Student: The target is holo-[acyl-carrier-protein] synthase from Eubacteriales. Its site spans helices, a strand and loops, mixing hydrophobic and charged residues.

Target sequence: MLIGIGTDILEIERMKKLVDNNKFMSTYYTVKEIEYINSKTNKSETACAIFCGKEAVSKAIGTGFSGFMPKDIEILHNLIGKPEVYLSEKAMQIAKKKGIETIHISLTHCKQYAAAFATAEGGI

Starting nanobody: QVQLVESGGGLVQAGGSLRLSCAASGFDSEDGPHYWYRQAPGKEREWVAAIMVALDRTEYADSVKGRFTISRDNAKNTVYLQMNSLKPEDTAVYYCYVEFDGDYWGQGTQVTVSA

Computed backbone of the complex, before any changes:
Amino acid sequence: MLIGIGTDILEIERMKKLVDNNKFMSTYYTVKEIEYINSKTNKSETACAIFCGKEAVSKAIGTGFSGFMPKDIEILHNLIGKPEVYLSEKAMQIAKKKGIETIHISLTHCKQYAAAFATAEGGI
Amino acid sequence: QVQLVESGGGLVQAGGSLRLSCAASGFDSEDGPHYWYRQAPGKEREWVAAIMVALDRTEYADSVKGRFTISRDNAKNTVYLQMNSLKPEDTAVYYCYVEFDGDYWGQGTQVTVSA
Repeated sequence: MLIGIGTDILEIERMKKLVDNNKFMSTYYTVKEIEYINSKTNKSETACAIFCGKEAVSKAIGTGFSGFMPKDIEILHNLIGKPEVYLSEKAMQIAKKKGIETIHISLTHCKQYAAAFATAEGGI
Repeated sequence: QVQLVESGGGLVQAGGSLRLSCAASGFDSEDGPHYWYRQAPGKEREWVAAIMVALDRTEYADSVKGRFTISRDNAKNTVYLQMNSLKPEDTAVYYCYVEFDGDYWGQGTQVTVSA
């Protein structure tokens, strides 16, 4: 059963000013996300898309970042490059109270913007 | 060392307005999100609003949307919560909060809304 959907869009130029700020990055992103972003040629595009993903997931849960922080939603890429969502214990408890079992995500970008979609699904 | 100081609480009649302030030191508002939480007597602390200054994003709890506005004064490193159309159920101690390299809470400021 579809419980929620979320979308977000963000200007990549805004992220260009932030990706070299270690305090900003460590506050908004997990260590694994930072390692992934830093491995990419275009750090700003990657960071922007991941942030859009976090925002889209928070909207799909239906709470925004109420009760948890952006880095409580971890977005990693599997071996074939597909983004996957991992929730912290705090965020997982909130999602479970909403009946959410699975979260799906899609990330994209062009030169100026990154965007994300997320779905939250629950039991039959 | 992060310090947060709230001010602006008080007693107000229903339908009135208050503006809360959270002055921050040891933390630049562009480094992470600022939050407002509140706690009524005998209840759990609940989230009210968030601002991510660096990303120009604000978020609100459903119970306060359209009535409360979170904003920032760049020159003073201060985050505000403008509370309009106050209701008795808004009565609580209001806390500002940041998560940065730890959890940092202000001391709280009392808001009391009389019927």

Tutor: Every structure and binding effect here is predicted by computation; none is measured. Numbering is sequential along each chain, not an antibody scheme. Each variant builds on the best design so far and is compared with it.

Student: How does Leu55→Phe/Phe100→Tyr affect affinity?

Tutor: Predicted affinity increases, and both substitutions are kept. In CDR2, Phe55 retains leucine's contacts with target Leu18, Phe24, Tyr28 and Phe51 and also reaches Leu10 and Met15. CDR3 position 100 still rests against target Lys23. The ring may fill the hydrophobic patch more fully, but either substitution could be responsible.

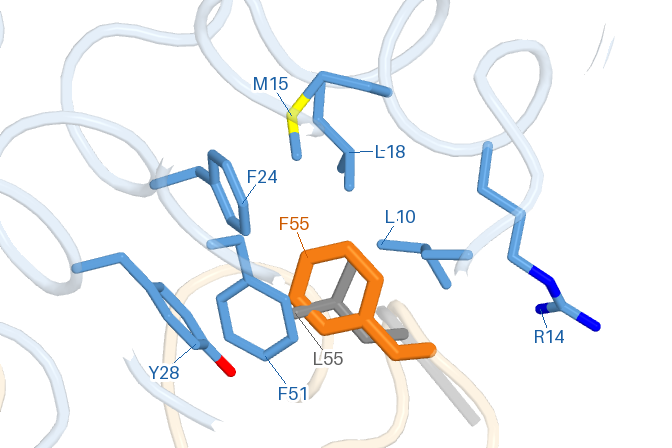
Binder Leu55→Phe, with the old side chain gray, the new orange, and target residues including Leu10, Met15 and Phe24 blue. Dashes in these pictures mark polar contacts in a single prediction; some don't hold up in repeat predictions, and the text doesn't count them.

Student: Were the binder to carry Ala54→Leu/Arg57→Lys, how would it fare?

Tutor: Likely far worse, with no reliable bound structure. In CDR2, Ala54 touches target Leu18 and Phe24, while Arg57 forms salt bridges with target Asp8 and Glu55 and hydrogen-bonds to Ile9's backbone. Leucine may crowd its neighbours, or lysine, though positive, may not reproduce arginine's branched bonding.

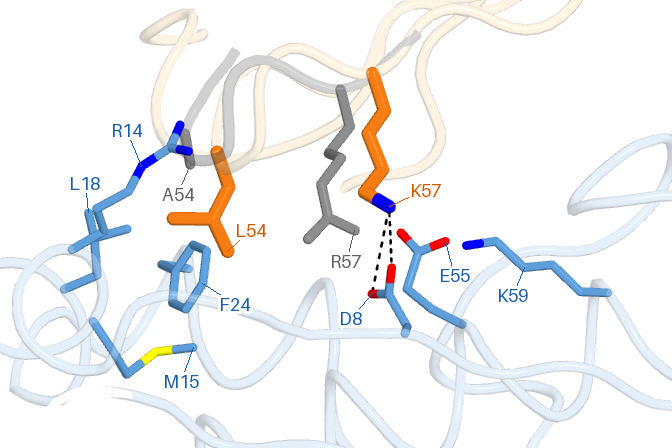
Binder Ala54→Leu/Arg57→Lys near target Asp8, Leu18, Phe24 and Glu55.

Student: Does Gly32→Ile/Asp56→Glu/Glu59→Thr/Tyr100→Gly favour binding or disfavour it?

Tutor: It is predicted to disfavour it strongly, leaving the binder's placement uncertain. Beforehand, Glu59 hydrogen-bonds to target Phe65's backbone and Tyr100 meets target Lys23, while Gly32 and Asp56 only graze the surface. No single cause can be separated out.

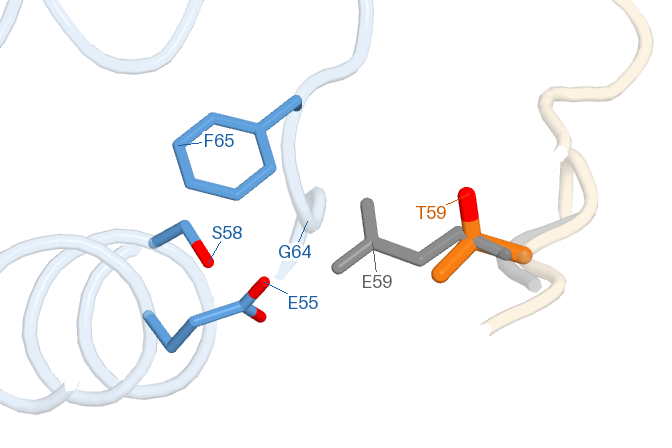
Binder Glu59→Thr beside target Glu55, Gly64 and Phe65.

Student: Does Ser29→Leu/Phe55→Leu reduce affinity?

Tutor: No, predicted affinity stays about level, and the variant is not kept. CDR1 position 29 makes no lasting contact either way. Leu55 gives up target Leu10 and Met15, and binder Asp31 loses its hydrogen bond to target Asn21. Phenylalanine's extra reach seems dispensable in this setting.

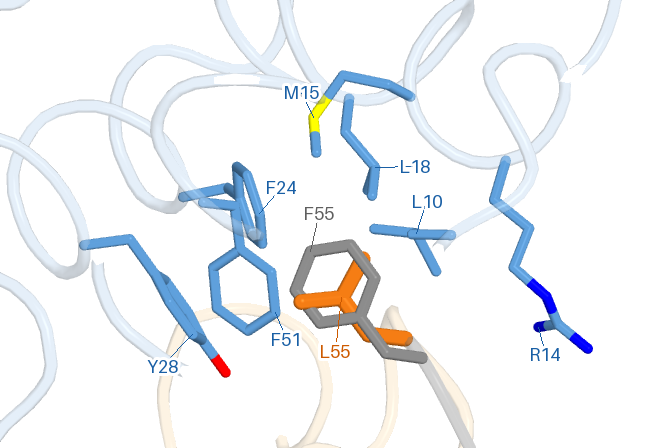
Binder Phe55→Leu among target Leu10, Met15, Leu18 and Phe24.

Student: What happens to binding with Arg57→Ile/Glu99→His?

Tutor: It probably deteriorates. Ile57 touches target Phe51 but loses the bonds to Asp8, Glu55 and Ile9, while CDR3 position 99 keeps its contact with target Met69. A hydrocarbon is plausibly a poor replacement for a positive charge beside acidic residues.

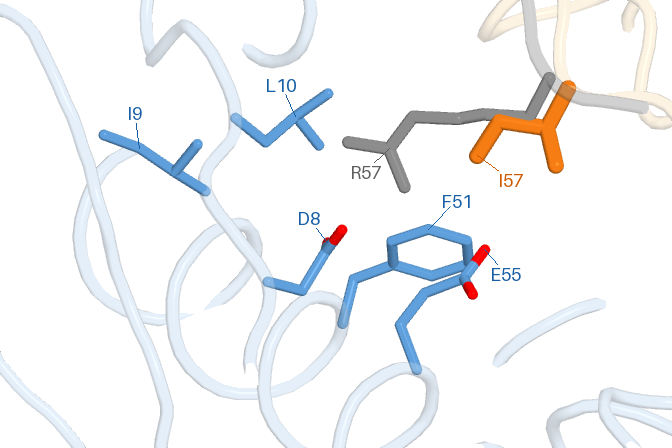
Binder Arg57→Ile near target Asp8, Phe51 and Glu55.

Student: Evaluate the effect of Ser29→Phe/Glu99→Tyr on affinity.

Tutor: Computed affinity decreases. Phe29 finds no steady partner, and Tyr99 keeps target Met69 while adding Lys71. These contacts do not explain the decline.

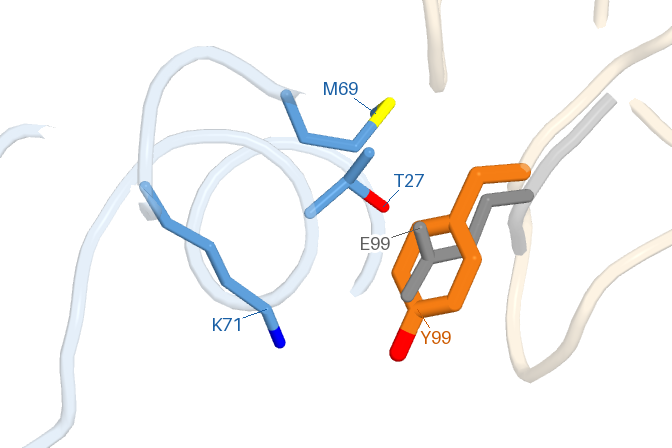
Binder Glu99→Tyr beside target Thr27, Met69 and Lys71.

Student: How would the binder fare with Asp31→Ile/Pro33→Ile?

Tutor: Likely better, and both CDR1 substitutions carry forward. Position 31 trades target Asn21, Lys23 and Thr27 for hydrophobic contact with Phe24. Position 33 keeps target Tyr28 and exchanges Met69 for Thr27 and Pro70. Binder Ala54 leaves target Leu18, but binder Asp101 gains a salt bridge to target Lys23 and a backbone hydrogen bond to Thr27. CDR3 appears to take over the polar bonding as CDR1 turns hydrophobic.

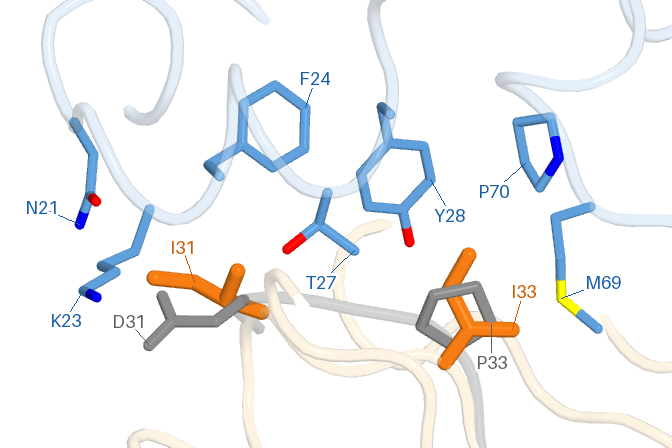
Binder Asp31→Ile/Pro33→Ile with target Phe24, Thr27, Tyr28 and Pro70.

Student: Does Gly32→Leu/Phe55→Trp help binding or hinder it?

Tutor: It greatly hinders predicted binding. Leu32 reaches target Phe24, Tyr28 and Phe51, where glycine only brushes Tyr28. Trp55 gains target Glu11 but loses Leu18, Phe24 and Tyr28, and binder Ile31, Ile33 and Met52 each lose a partner. Despite new contacts, the added bulk seems to disturb the existing fit.

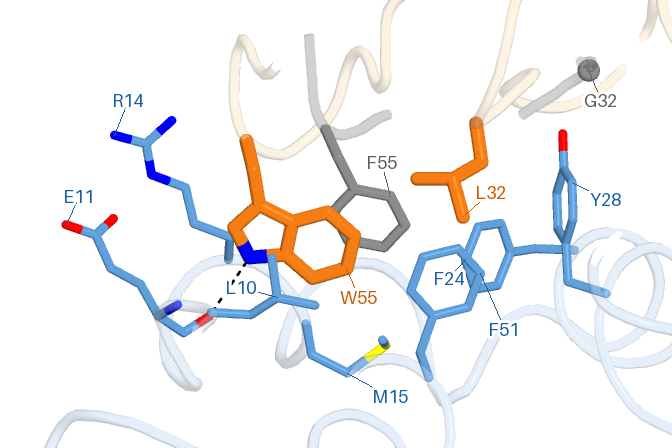
Binder Gly32→Leu/Phe55→Trp among target Glu11, Phe24, Tyr28 and Phe51.

Student: Does Ile31→Pro/Val53→Pro/Glu99→Ala/Asp101→Gly lower affinity?

Tutor: No, it raises predicted affinity, giving the new best design so far. Pro31 keeps target Phe24, and position 53 still has no stable contact. Ala99 and Gly101 give up salt bridges to target Lys71 and Lys23 respectively, but Gly101 bonds backbone to backbone with that Lys23. Binder Tyr100 gains target Asn21 and Phe24, and binder Met52 gains target Pro70. Smaller side chains may let CDR3 settle closer, and prolines may stiffen the loops, though neither effect is isolated.

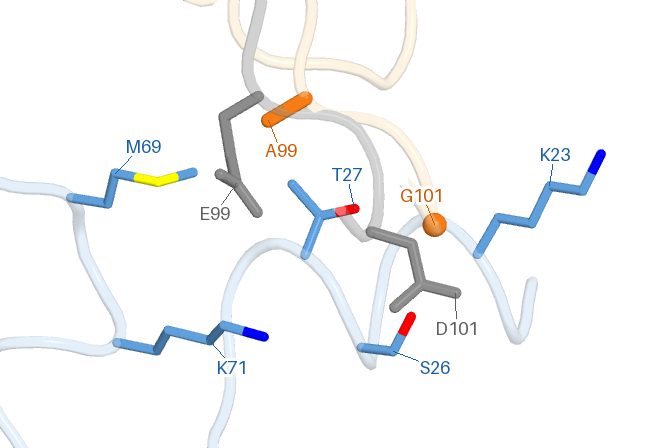
Binder Glu99→Ala/Asp101→Gly near target Lys23, Thr27, Met69 and Lys71.

Student: What becomes of binding with Tyr35→Asp/Asp56→Lys/Tyr100→Asp/Gly101→Ser?

Tutor: It probably deteriorates sharply, and no dependable complex emerges. Lys56 puts a positive charge where aspartate pairs with target Arg14, and Asp100 removes the ring lying against target Lys23 and Phe24. Either could hurt, as could altering the backbone-bonded Gly101 or the lightly engaged Tyr35.

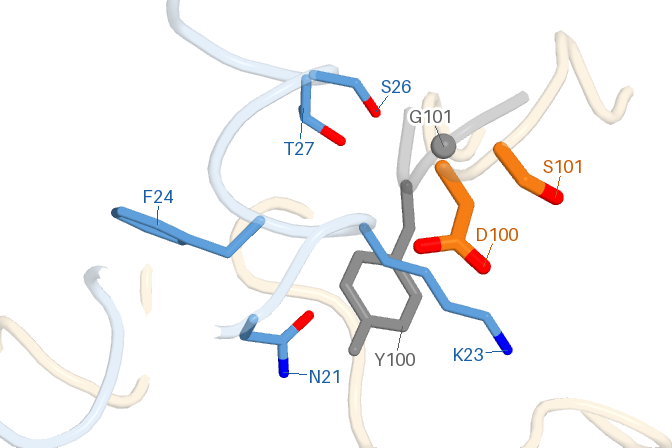
Binder Tyr100→Asp/Gly101→Ser beside target Asn21, Lys23, Phe24 and Thr27.

Student: What is the effect of Gly32→Phe/Phe55→Thr/Glu59→Phe/Ala99→Leu on affinity?

Tutor: Expected affinity falls steeply, and the binder cannot be placed reliably. Thr55 may be too small and polar for the hydrophobic patch. The other substitutions add bulk near target Tyr28, Gly64 and Met69, so crowding is also possible.

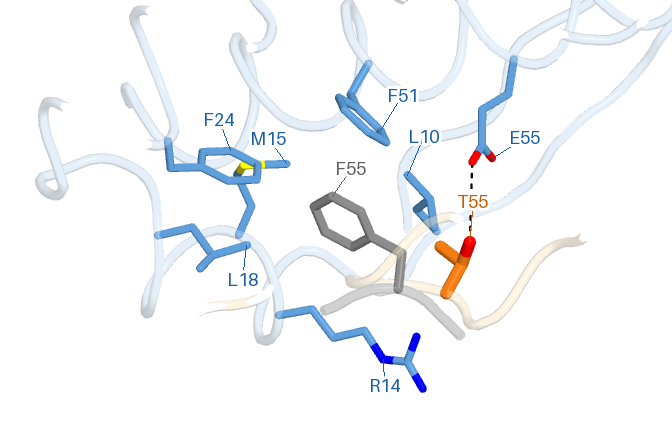
Binder Phe55→Thr among target Leu10, Met15, Phe24 and Phe51.

Student: Were it to carry Gly32→Tyr/Tyr100→Gln, how would it compare?

Tutor: Likely much worse. Tyr32 spreads over target Lys23, Phe24, Thr27 and Tyr28, while binder Pro31, Ile33 and Met52 lose contacts there, suggesting displacement. Gln100 keeps target Lys23 but loses Phe24 and the hydrogen bond to Asn21.

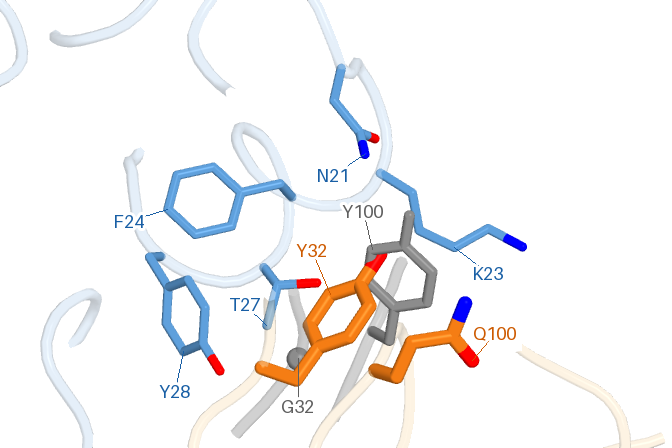
Binder Gly32→Tyr/Tyr100→Gln with target Asn21, Lys23, Phe24 and Tyr28.

Student: Is Arg57→Ser/Gly101→Leu favourable or unfavourable?

Tutor: Strongly unfavourable in the prediction, with no trustworthy bound arrangement. Ser57 lacks the length and charge to bridge target Asp8 and Glu55, and Leu101 may obstruct the backbone's approach to target Lys23 and Thr27.

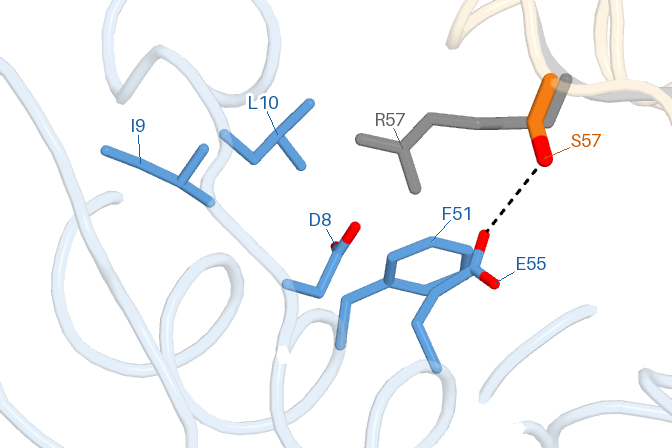
Binder Arg57→Ser near target Asp8, Ile9 and Glu55.

Student: Does Phe55→Ile/Gly101→Glu reduce affinity?

Tutor: Yes, modelled affinity drops. Ile55 retains only target Phe24 and Phe51. Glu101 swaps backbone hydrogen bonds for a salt bridge with target Lys23, and binder Tyr100 loses target Asn21 and Phe24. The charge pair apparently cannot offset those losses.

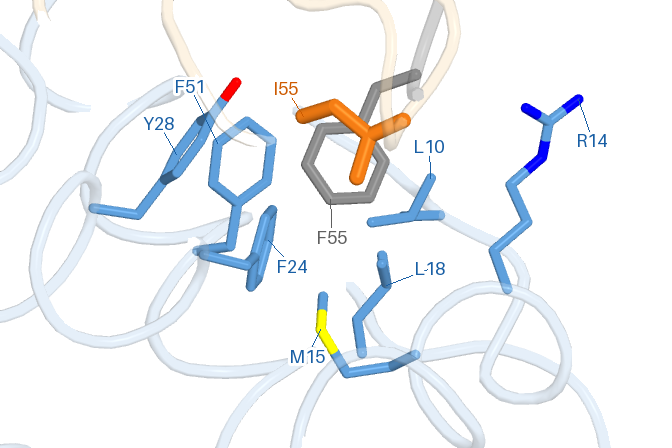
Binder Phe55→Ile among target Leu18, Phe24, Tyr28 and Phe51.

Student: What happens when the binder carries Ile33→Val/Phe55→Leu?

Tutor: Binding probably weakens greatly, with no convincing complex. Both side chains shrink: position 33 against target Thr27, Tyr28 and Pro70, and position 55 in the hydrophobic patch. Since Leu55 is tolerated earlier, the cause may be valine, the combination or the changed surroundings.

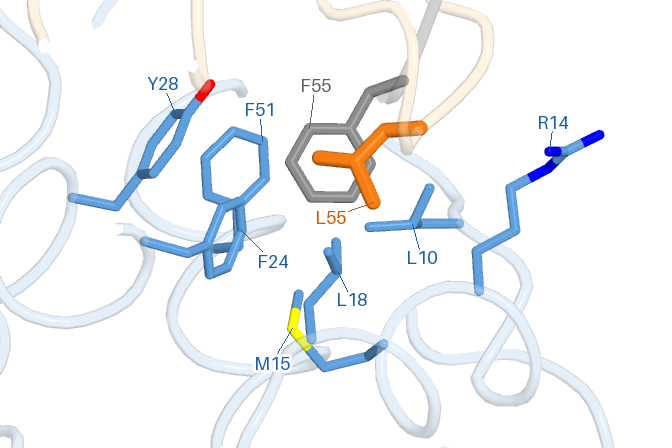
Binder Phe55→Leu beside target Leu10, Met15, Tyr28 and Phe51.

Student: How does Phe55→Gln/Glu59→Thr affect affinity?

Tutor: Predicted affinity decreases sharply, and the binding geometry is unresolved. Gln55 offers a polar amide to a hydrophobic surface, a plausible penalty. Thr59 removes a negative charge near target Glu55 but may sacrifice contact with Gly64, so its share is unclear.

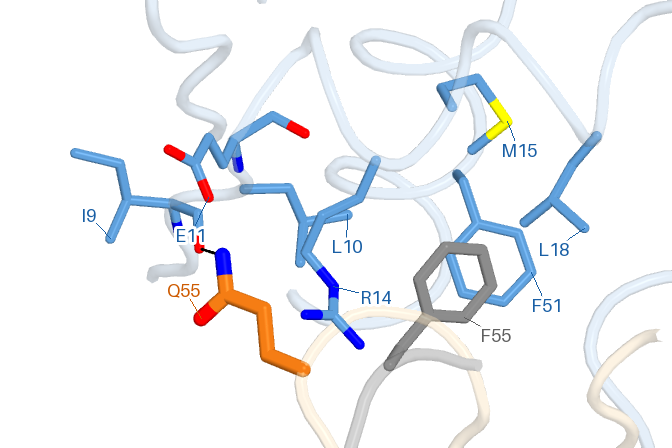
Binder Phe55→Gln near target Leu10, Met15, Leu18 and Phe51.

Student: Which design is best overall?

Tutor: The one carrying Asp31→Pro/Pro33→Ile/Val53→Pro/Leu55→Phe/Glu99→Ala/Phe100→Tyr/Asp101→Gly. It is predicted to bind far better than the start, with a confidently modelled interface.

Final sequence: QVQLVESGGGLVQAGGSLRLSCAASGFDSEPGIHYWYRQAPGKEREWVAAIMPAFDRTEYADSVKGRFTISRDNAKNTVYLQMNSLKPEDTAVYYCYVAYGGDYWGQGTQVTVSA

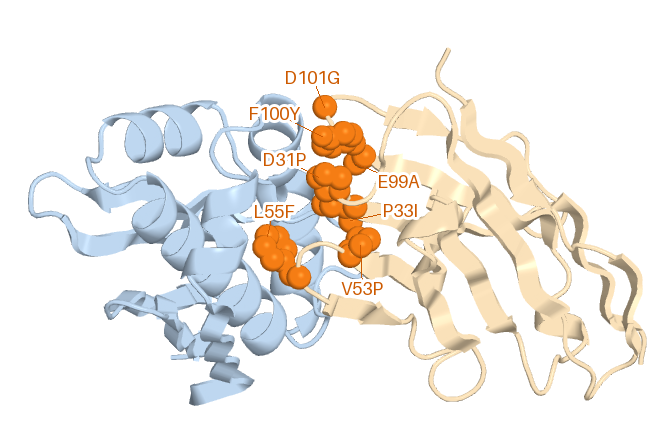
The final complex, with the target pale blue, the binder pale orange and side chains differing from the start as orange spheres.

Student: What does this target want from a binder?

Tutor: The predictions favour a hydrophobic centre: binder Phe55 and Met52 against target Tyr28 and Phe51, binder Pro31 on target Phe24, and binder Ile33 reaching target Pro70. Around it they favour complementary charges, with binder Arg57 facing target Asp8 and Glu55, and binder Asp56 facing target Arg14. In CDR3, they favour an aromatic, hydrogen-bonding Tyr100 flanked by small Ala99 and Gly101.

They disfavour variants with bulk at binder position 32, polar or oversized residues at 55, or replacements for Arg57, Tyr100 or Gly101. These substitutions always come in combinations, so each preference is an inference, but extra contacts and salt bridges seem of little use when they disturb their neighbours' fit.